# A nanobody against a HEAT repeat protein

A phenylalanine sat on one of the target's helices, with four side chains of the starting nanobody gathered around it. That target was a HEAT repeat domain-containing protein from Priestia. Every structure and every shift in binding here was computed, and none was measured.

Target: MLLDKLKKELNNGGLENALDTIEKIGLMQDYTTVPTLINYLVSTNNNMLRDALAIALADIGDHQAIEPLIGLLKSPKTLKSRGTLLYALESFNCSNYAELITELLFENNFEVSRQAFILLEAQMLHISNDVKTECIKRIKQELRKTPDKVQFLTESIDLFLDN

Starting nanobody: QVQLVESGGGLVQAGGSLRLSCAASGRIPDDYVVGWFRQAPGKERDIVAAIVGYPPMTYYADSVKGRFTISRDNAKNTVYLQMNSLKPEDTAVYYCNAAPVSDSDWSGRGSWGQGTQVTVSS

Computed backbone of the complex, before any changes:
């Protein structure tokens, strides 16, 4: 139904219509679409399409999307769209990836470093004390190398200490 | 739609100081970036400094690090640029811009003010 419509729109190059259909699929919370949405998510080179798919998967909330979304944070093709991937991950328990997300605090892109902070904040109740200790250690190492980021990285350390 | 008004420009001798103000018509959301840009005649607008509402993040162009300070006063809906140790090359029209962080790639999207002239005499 909506999934069939999406497939036709993507085959015909109707990006604007496809984006609208993806939004509707997410709002319907049809978890049966999740495997197909994940396939489009990981295969597309179009940032607008990838962003829309990530948001729809977050709206559905099926945990199958966690590892594909995390994998895309490491991919070179997402350099300009990682902020939306981090935003989408807020809908999931991805606390097992806290150390990877901590590395994204060090990005020069404001959207990425900000979204990484917000994502860690959302995960904090699920992060073990051992992992918090390792994240703090890593942030302190980076703080020594980047004095122009002292306010933000100090706030990031406090995030782990106060929660 | 937030409207922005820049003020505080003027003529100053090299080594002097000025404080620019970017007054917003309403509250600037925490997920917005407010940037100060400058444009010399015949040149494009260049980013000078930026500030995000939450978490507390700032950016400075290399040419102004250590001399300029950006700050935000939420009670007054105003962002300030304190400019110290001014140089003739700082001469430009200064603009502020507010845009969501998600749209911020330093392209200057979002709301712009009319600008305020800063002239630094040698």
């Amino acid at each position: 139904m909506l999934l069939d419509k999406l497939k036709k729109e993507l085959n015909n190059g109707g990006l604007e219509n496809a984006l609208d259909t993806i939004e509707k699929i997410g709002l319907m919370q049809d978890y049966t679409t999740v495997p197909t949405l994940i396939n489009y998510l990981v295969s597309t080179n179009n940032n607008m399409l990838r962003d829309a798919l990530a948001i729809a998967l977050a709206d559905i909330g099926d945990h199958q999307a966690i590892e594909p979304l995390i994998g895309l944070l490491k991919s070179p093709k997402t350099l300009k769209s990682r902020g939306t991937l981090l935003y989408a991950l807020e809908s999931f328990n991805c606390s097992n990836y806290a150390e990877l997300i901590t590395e994204l605090l060090f990005e020069n892109n404001f959207e990425v470093s900000r979204q990484a902070f917000i994502l860690l904040e959302a995960q904090m109740l699920h992060i073990s004390n051992d992992v918090k200790t390792e994240c703090i250690k890593r942030i302190k190492q980076e703080l020594r190398k980047t004095p122009d980021k002292v306010q933000f990285l100090t706030e990031s350390i406090d995030l782990f200490l106060d929660n | 739609q937030v409207q922005l008004v820049e003020s505080g420009g003027g003529l100053v001798q090299a080594g002097g100081s000025l404080r620019l103000s970017c007054a917003a018509s309403g509250r600037i959301p925490d997920d917005y970036v407010v940037g100060w840009f400058r444009q010399a005649p015949g040149k494009e607008r260049d980013i000078v400094a930026a500030i995000v509402g939450y978490p507390p993040m700032t950016y400075y162009a290399d040419s102004v690090k250590g001399r300029f300070t950006i700050s935000r006063d939420n009670a007054k809906n105003t962002v300030y640029l304190q400019m110290n140790s001014l140089k003739p090359e700082d001469t430009a029209v200064y603009y502020c811009n507010a845009a969501p962080v998600s749209d911020s790639d330093w392209s200057g999207r979002g709301s712009w003010g009319q600008g305020t002239q800063v002239t630094v005499s040698s």

Numbering ran sequentially along each chain, with no antibody scheme. Our phenylalanine was target F110, surrounded by nanobody V33, V52, M57 and Y59. Each mutant was compared with the parent sequence, meaning the best design up to that point, and only improvements were carried forward.

## 1. Y54W/P56T

With Y54W/P56T, both in CDR2, computed binding stayed about level. Tryptophan still lay against target F117, but gave up tyrosine's contact with I118 and its hydrogen bond to E121. Threonine added hydrogen bonds to target E155, so loss and gain may have cancelled.

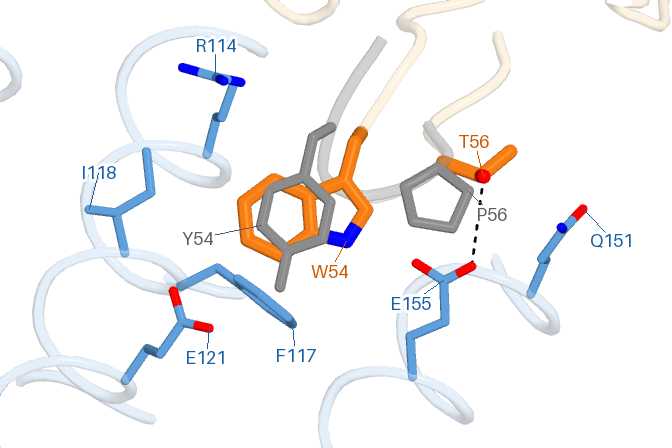
Y54W/P56T near target F117, E121 and E155, with old side chains gray, new ones orange and target residues blue. These views use one predicted model apiece and draw its polar contacts as dashes; the text follows the consensus of the predictions, so the two can differ.

## 2. D30E/Y54K

D30E/Y54K was a much poorer predicted binder and could not be placed reliably. D30, in CDR1, had only grazed target R114, whereas Y54 had rested on target F117 and I118. Losing that ring was a plausible cause, though neither mutation was tested alone.

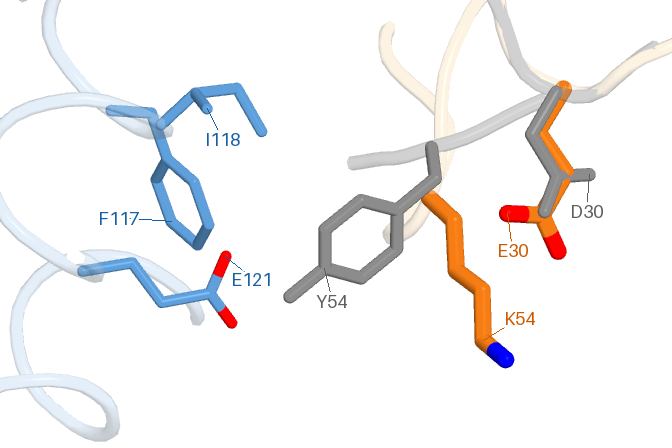
D30E/Y54K laid onto the parent's pose, with target F117, I118 and E121.

## 3. P55S/S102G

P55S/S102G sent computed binding far down, leaving no trustworthy pose. P55 in CDR2 had nestled against target R114, F117 and F152, while S102 in CDR3 had just brushed target E111. Both mutations could have loosened their loops, and serine offered less nonpolar surface than proline.

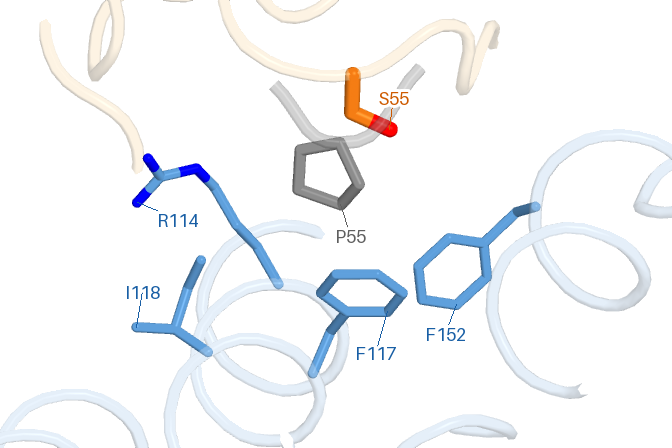
P55S laid onto the parent's pose, with target R114, F117 and F152.

## 4. P56S/D105L

P56S/D105L was a better predicted binder and became the parent sequence. Where proline had simply leaned on target Q151 and E155, serine hydrogen-bonded to both. In CDR3, leucine replaced an aspartate with no steady partner and reached target F110, a natural match for a hydrophobic side chain. The pose also shifted, breaking the hydrogen bond from Y54 to target E121. Either mutation could have supplied the gain.

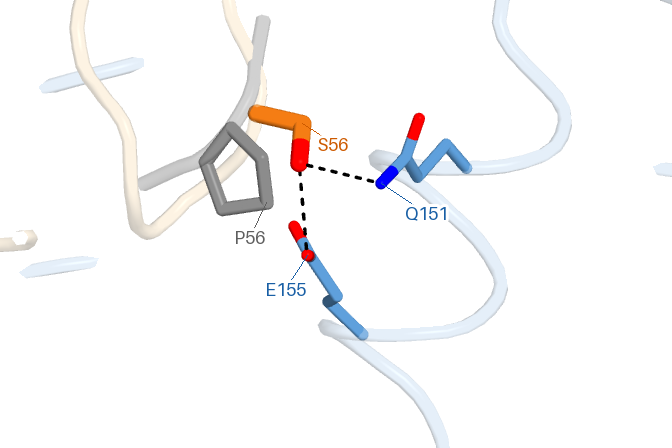
P56S with target Q151 and E155.

## 5. P55I/V101G

For P55I/V101G, computed binding dropped steeply, and no dependable pose emerged. Proline had contacted target F117 and F152, and V101 in CDR3 had contacted target I118. Isoleucine was still hydrophobic, so the missing ingredient may have been proline's shape, valine's side chain, or both.

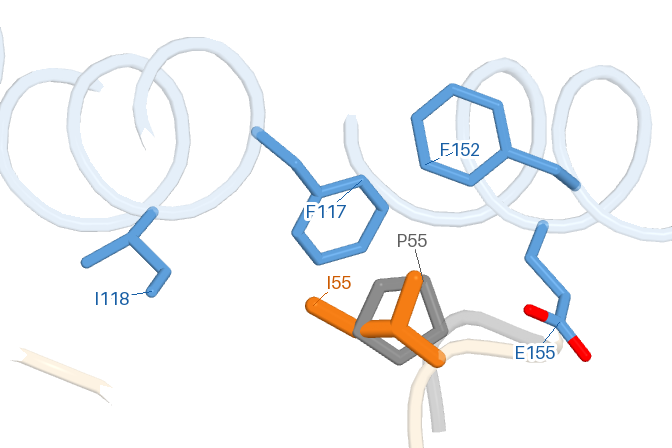
P55I with target F117, I118 and F152.

## 6. M57Y/V101F

M57Y/V101F made a far poorer predicted binder, with an uncertain placement. Flexible M57, in CDR2, had fitted among target F110, S113, R114 and F152, while V101 had sat against target I118. A bulky aromatic ring may have crowded either spot.

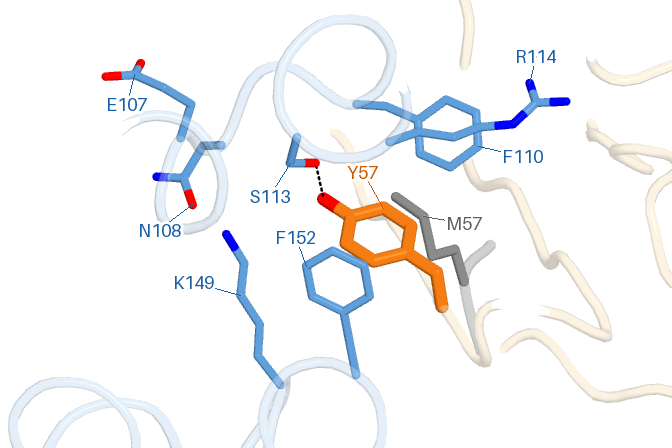
M57Y with target F110, S113, R114 and F152.

## 7. D31N/G108R

With D31N/G108R, computed binding went up, and both mutations were kept. Neither position had held a steady contact before. Now N31 in CDR1 made a backbone hydrogen bond to target R114, and R108 in CDR3 formed salt bridges with target E16 and D20 while lying against L19. Positive charge plausibly suited that acidic patch, although the pose moved again and the two contributions could not be separated.

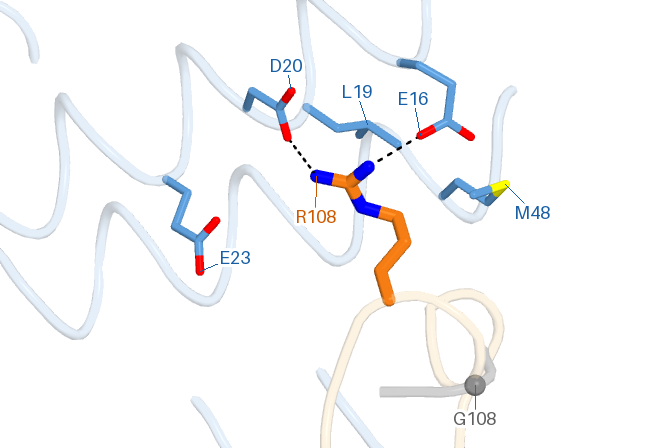
G108R with target E16, L19 and D20, the old binder laid onto the new pose.

## 8. P55E/Y59W

P55E/Y59W was a much poorer predicted binder, without a reliable pose. Both mutations altered CDR2 contacts with aromatic rings, P55 with target F117 and F152, and Y59 with target F110. A charge beside those rings could have been costly, and tryptophan may have been too large.

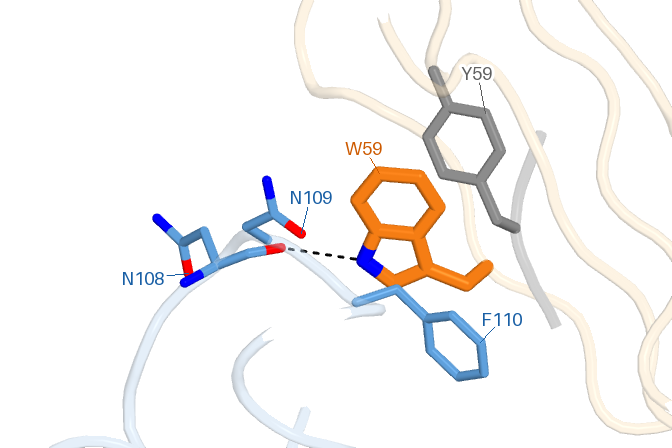
Y59W with target N108, N109 and F110.

## 9. V101I/S102F

Computed binding rose with V101I/S102F, giving a new parent sequence. Valine had by now settled against target G83, Y87 and E111, and of these isoleucine retained Y87. Phenylalanine traded serine's side-chain hydrogen bond to target E111 for packing against F110, while the backbone bond survived. Extra nonpolar surface at either position may have helped.

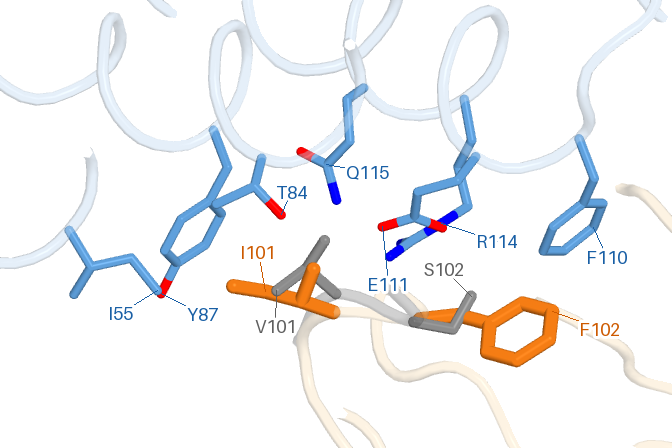
V101I/S102F with target Y87, F110 and E111.

## 10. Y54E/F102L/R108M

Y54E/F102L/R108M took computed binding sharply down. Glutamate lost tyrosine's contacts with target F117 and E121, perhaps repelled by the latter. Leucine no longer reached target F110. Methionine touched target M48 but, being uncharged, could not keep the salt bridges to E16 and D20. Any of these losses could have mattered.

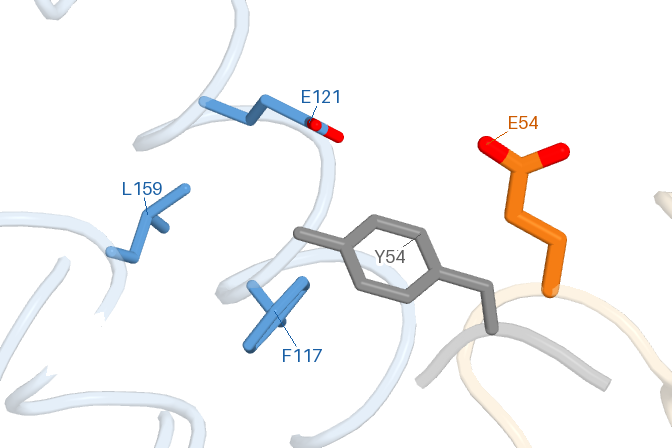
Y54E with target F117, E121 and L159.

## 11. F102N/D103H

F102N/D103H, in CDR3, was a far poorer predicted binder. Asparagine left target F110 and hydrogen-bonded to T84, as nanobody D103 had done. Histidine removed a negative charge close to target D51, which might have been expected to help. Any relief was apparently outweighed, perhaps by lost packing or by Y54 parting from target E121.

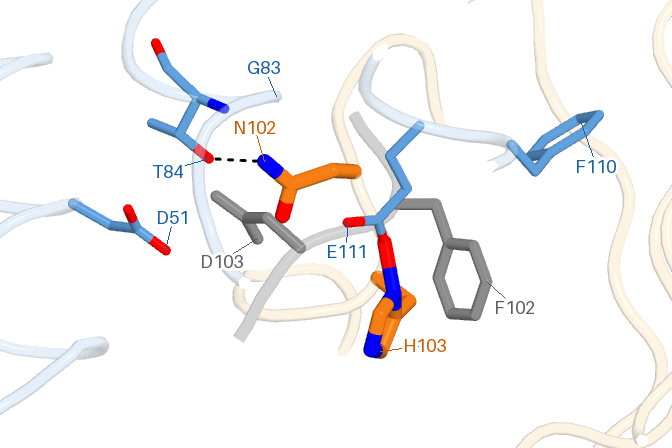
F102N/D103H with target D51, T84, F110 and E111.

## 12. V52A/L105V

Computed binding went down with V52A/L105V. In CDR2, alanine scarcely reached target F110 and R114, where valine had packed. L105 had by then moved among target L19, M48, D51 and A52, and valine kept only D51. Both replacements were probably too short to fill their spaces.

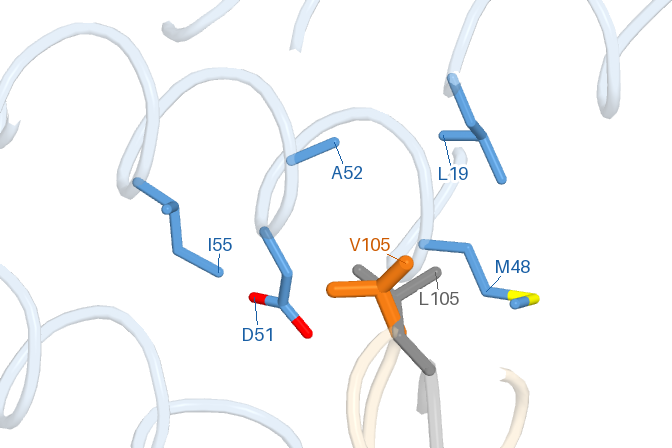
L105V with target L19, M48, D51 and A52.

## 13. Y32D/V33I/Y54R

Y32D/V33I/Y54R was a better predicted binder, and all three mutations entered the parent sequence. In CDR1, D32 only skimmed target R114, where tyrosine had made no steady contact, and I33 kept valine's partners, target F110 and R114. Arginine stayed against target F117 and replaced the hydrogen bond to E121 with a salt bridge. That pairing may have helped, but it was never isolated, and the earlier lysine mutant suggested that positive charge was no guarantee.

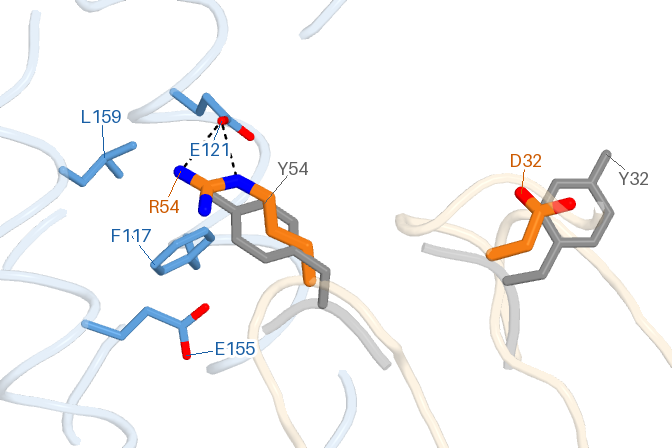
Y32D/Y54R with target F117, E121 and E155.

## 14. R54Y/M57S/P100Q

With R54Y/M57S/P100Q, computed binding fell a long way. Restoring tyrosine removed the salt bridge to target E121, and serine lost methionine's reach to target R114 and F152. In CDR3, glutamine preserved proline's contacts and added a hydrogen bond to target Y87. The CDR2 losses therefore seemed the likelier cause, though proline's rigidity could also have counted.

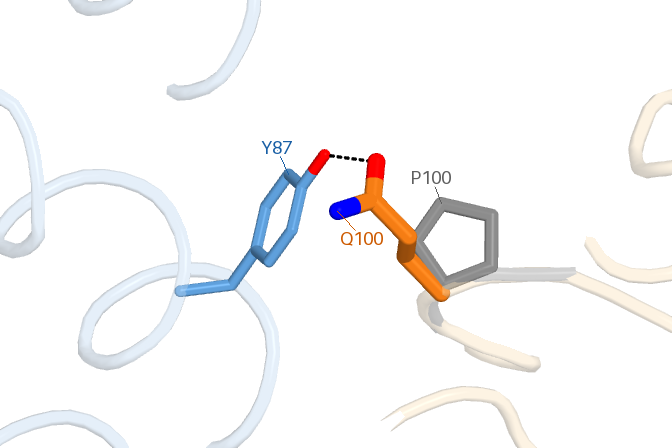
P100Q with target Y87.

## 15. T58Y/I101G

T58Y/I101G gave a poorer predicted binder. Position 58, in CDR2, hardly met target F110 with either side chain. Glycine gave up isoleucine's packing against target T84, Y87 and E111, and new contacts from nanobody W106 to target I55 and Y87 apparently did not compensate.

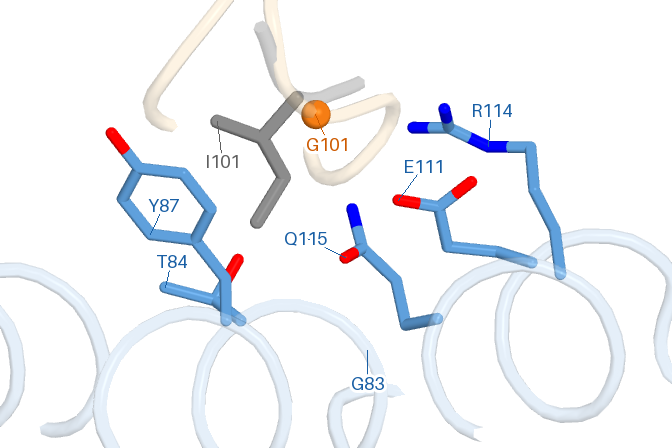
I101G with target T84, Y87 and E111.

## 16. T58L/I101N

T58L/I101N lowered computed binding. Leucine, like threonine, stayed at the fringe of target F110. Asparagine kept contact with target Y87 and hydrogen-bonded to T84, but no longer packed against T84 or E111. Together with the glycine mutant, this suggested a preference for nonpolar bulk at 101, although position 58 changed both times.

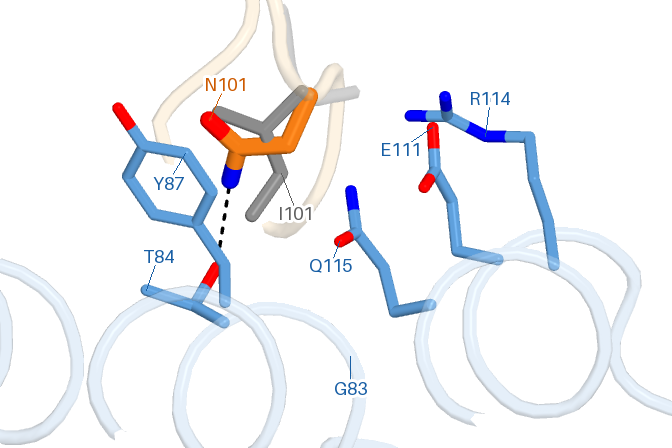
I101N with target T84, Y87 and E111.

## What the target wanted

The best design was mutant 13, a far better predicted binder than the start, with a confidently modelled interface. It carried D31N/Y32D/V33I/Y54R/P56S/V101I/S102F/D105L/G108R.

Final nanobody: QVQLVESGGGLVQAGGSLRLSCAASGRIPDNDIVGWFRQAPGKERDIVAAIVGRPSMTYYADSVKGRFTISRDNAKNTVYLQMNSLKPEDTAVYYCNAAPIFDSLWSRRGSWGQGTQVTVSS

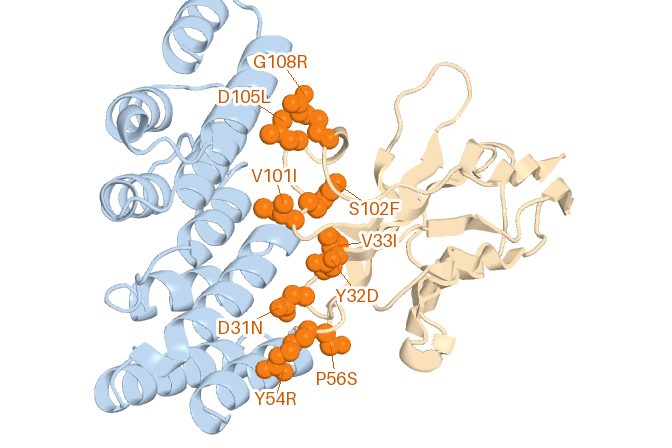
The final complex, with the target pale blue, the binder pale orange and side chains that differ from the start as orange spheres.

Because mutations always came in groups, each preference remained an inference. The predictions favored a largely hydrophobic cover for target F110 and R114, built from nanobody I33, V52, M57 and Y59, with P55 against target F117 and F152. Nearby, they favored arginine at 54, spanning target F117 and E121, and a small hydrogen-bonding residue at 56, facing target Q151 and E155.

In CDR3, they favored a branched aliphatic residue at 101 against target Y87, phenylalanine at 102, leucine at 105 reaching target L19 and M48, and arginine at 108 for target E16 and D20.

They argued against replacing P55, shrinking the side chains at 52, 57, 101 or 105, and adding aromatic bulk at 57, 59 or 101. They also disfavored an acid at 54 or the loss of positive charge at 108, two positions that faced the target's own acidic residues.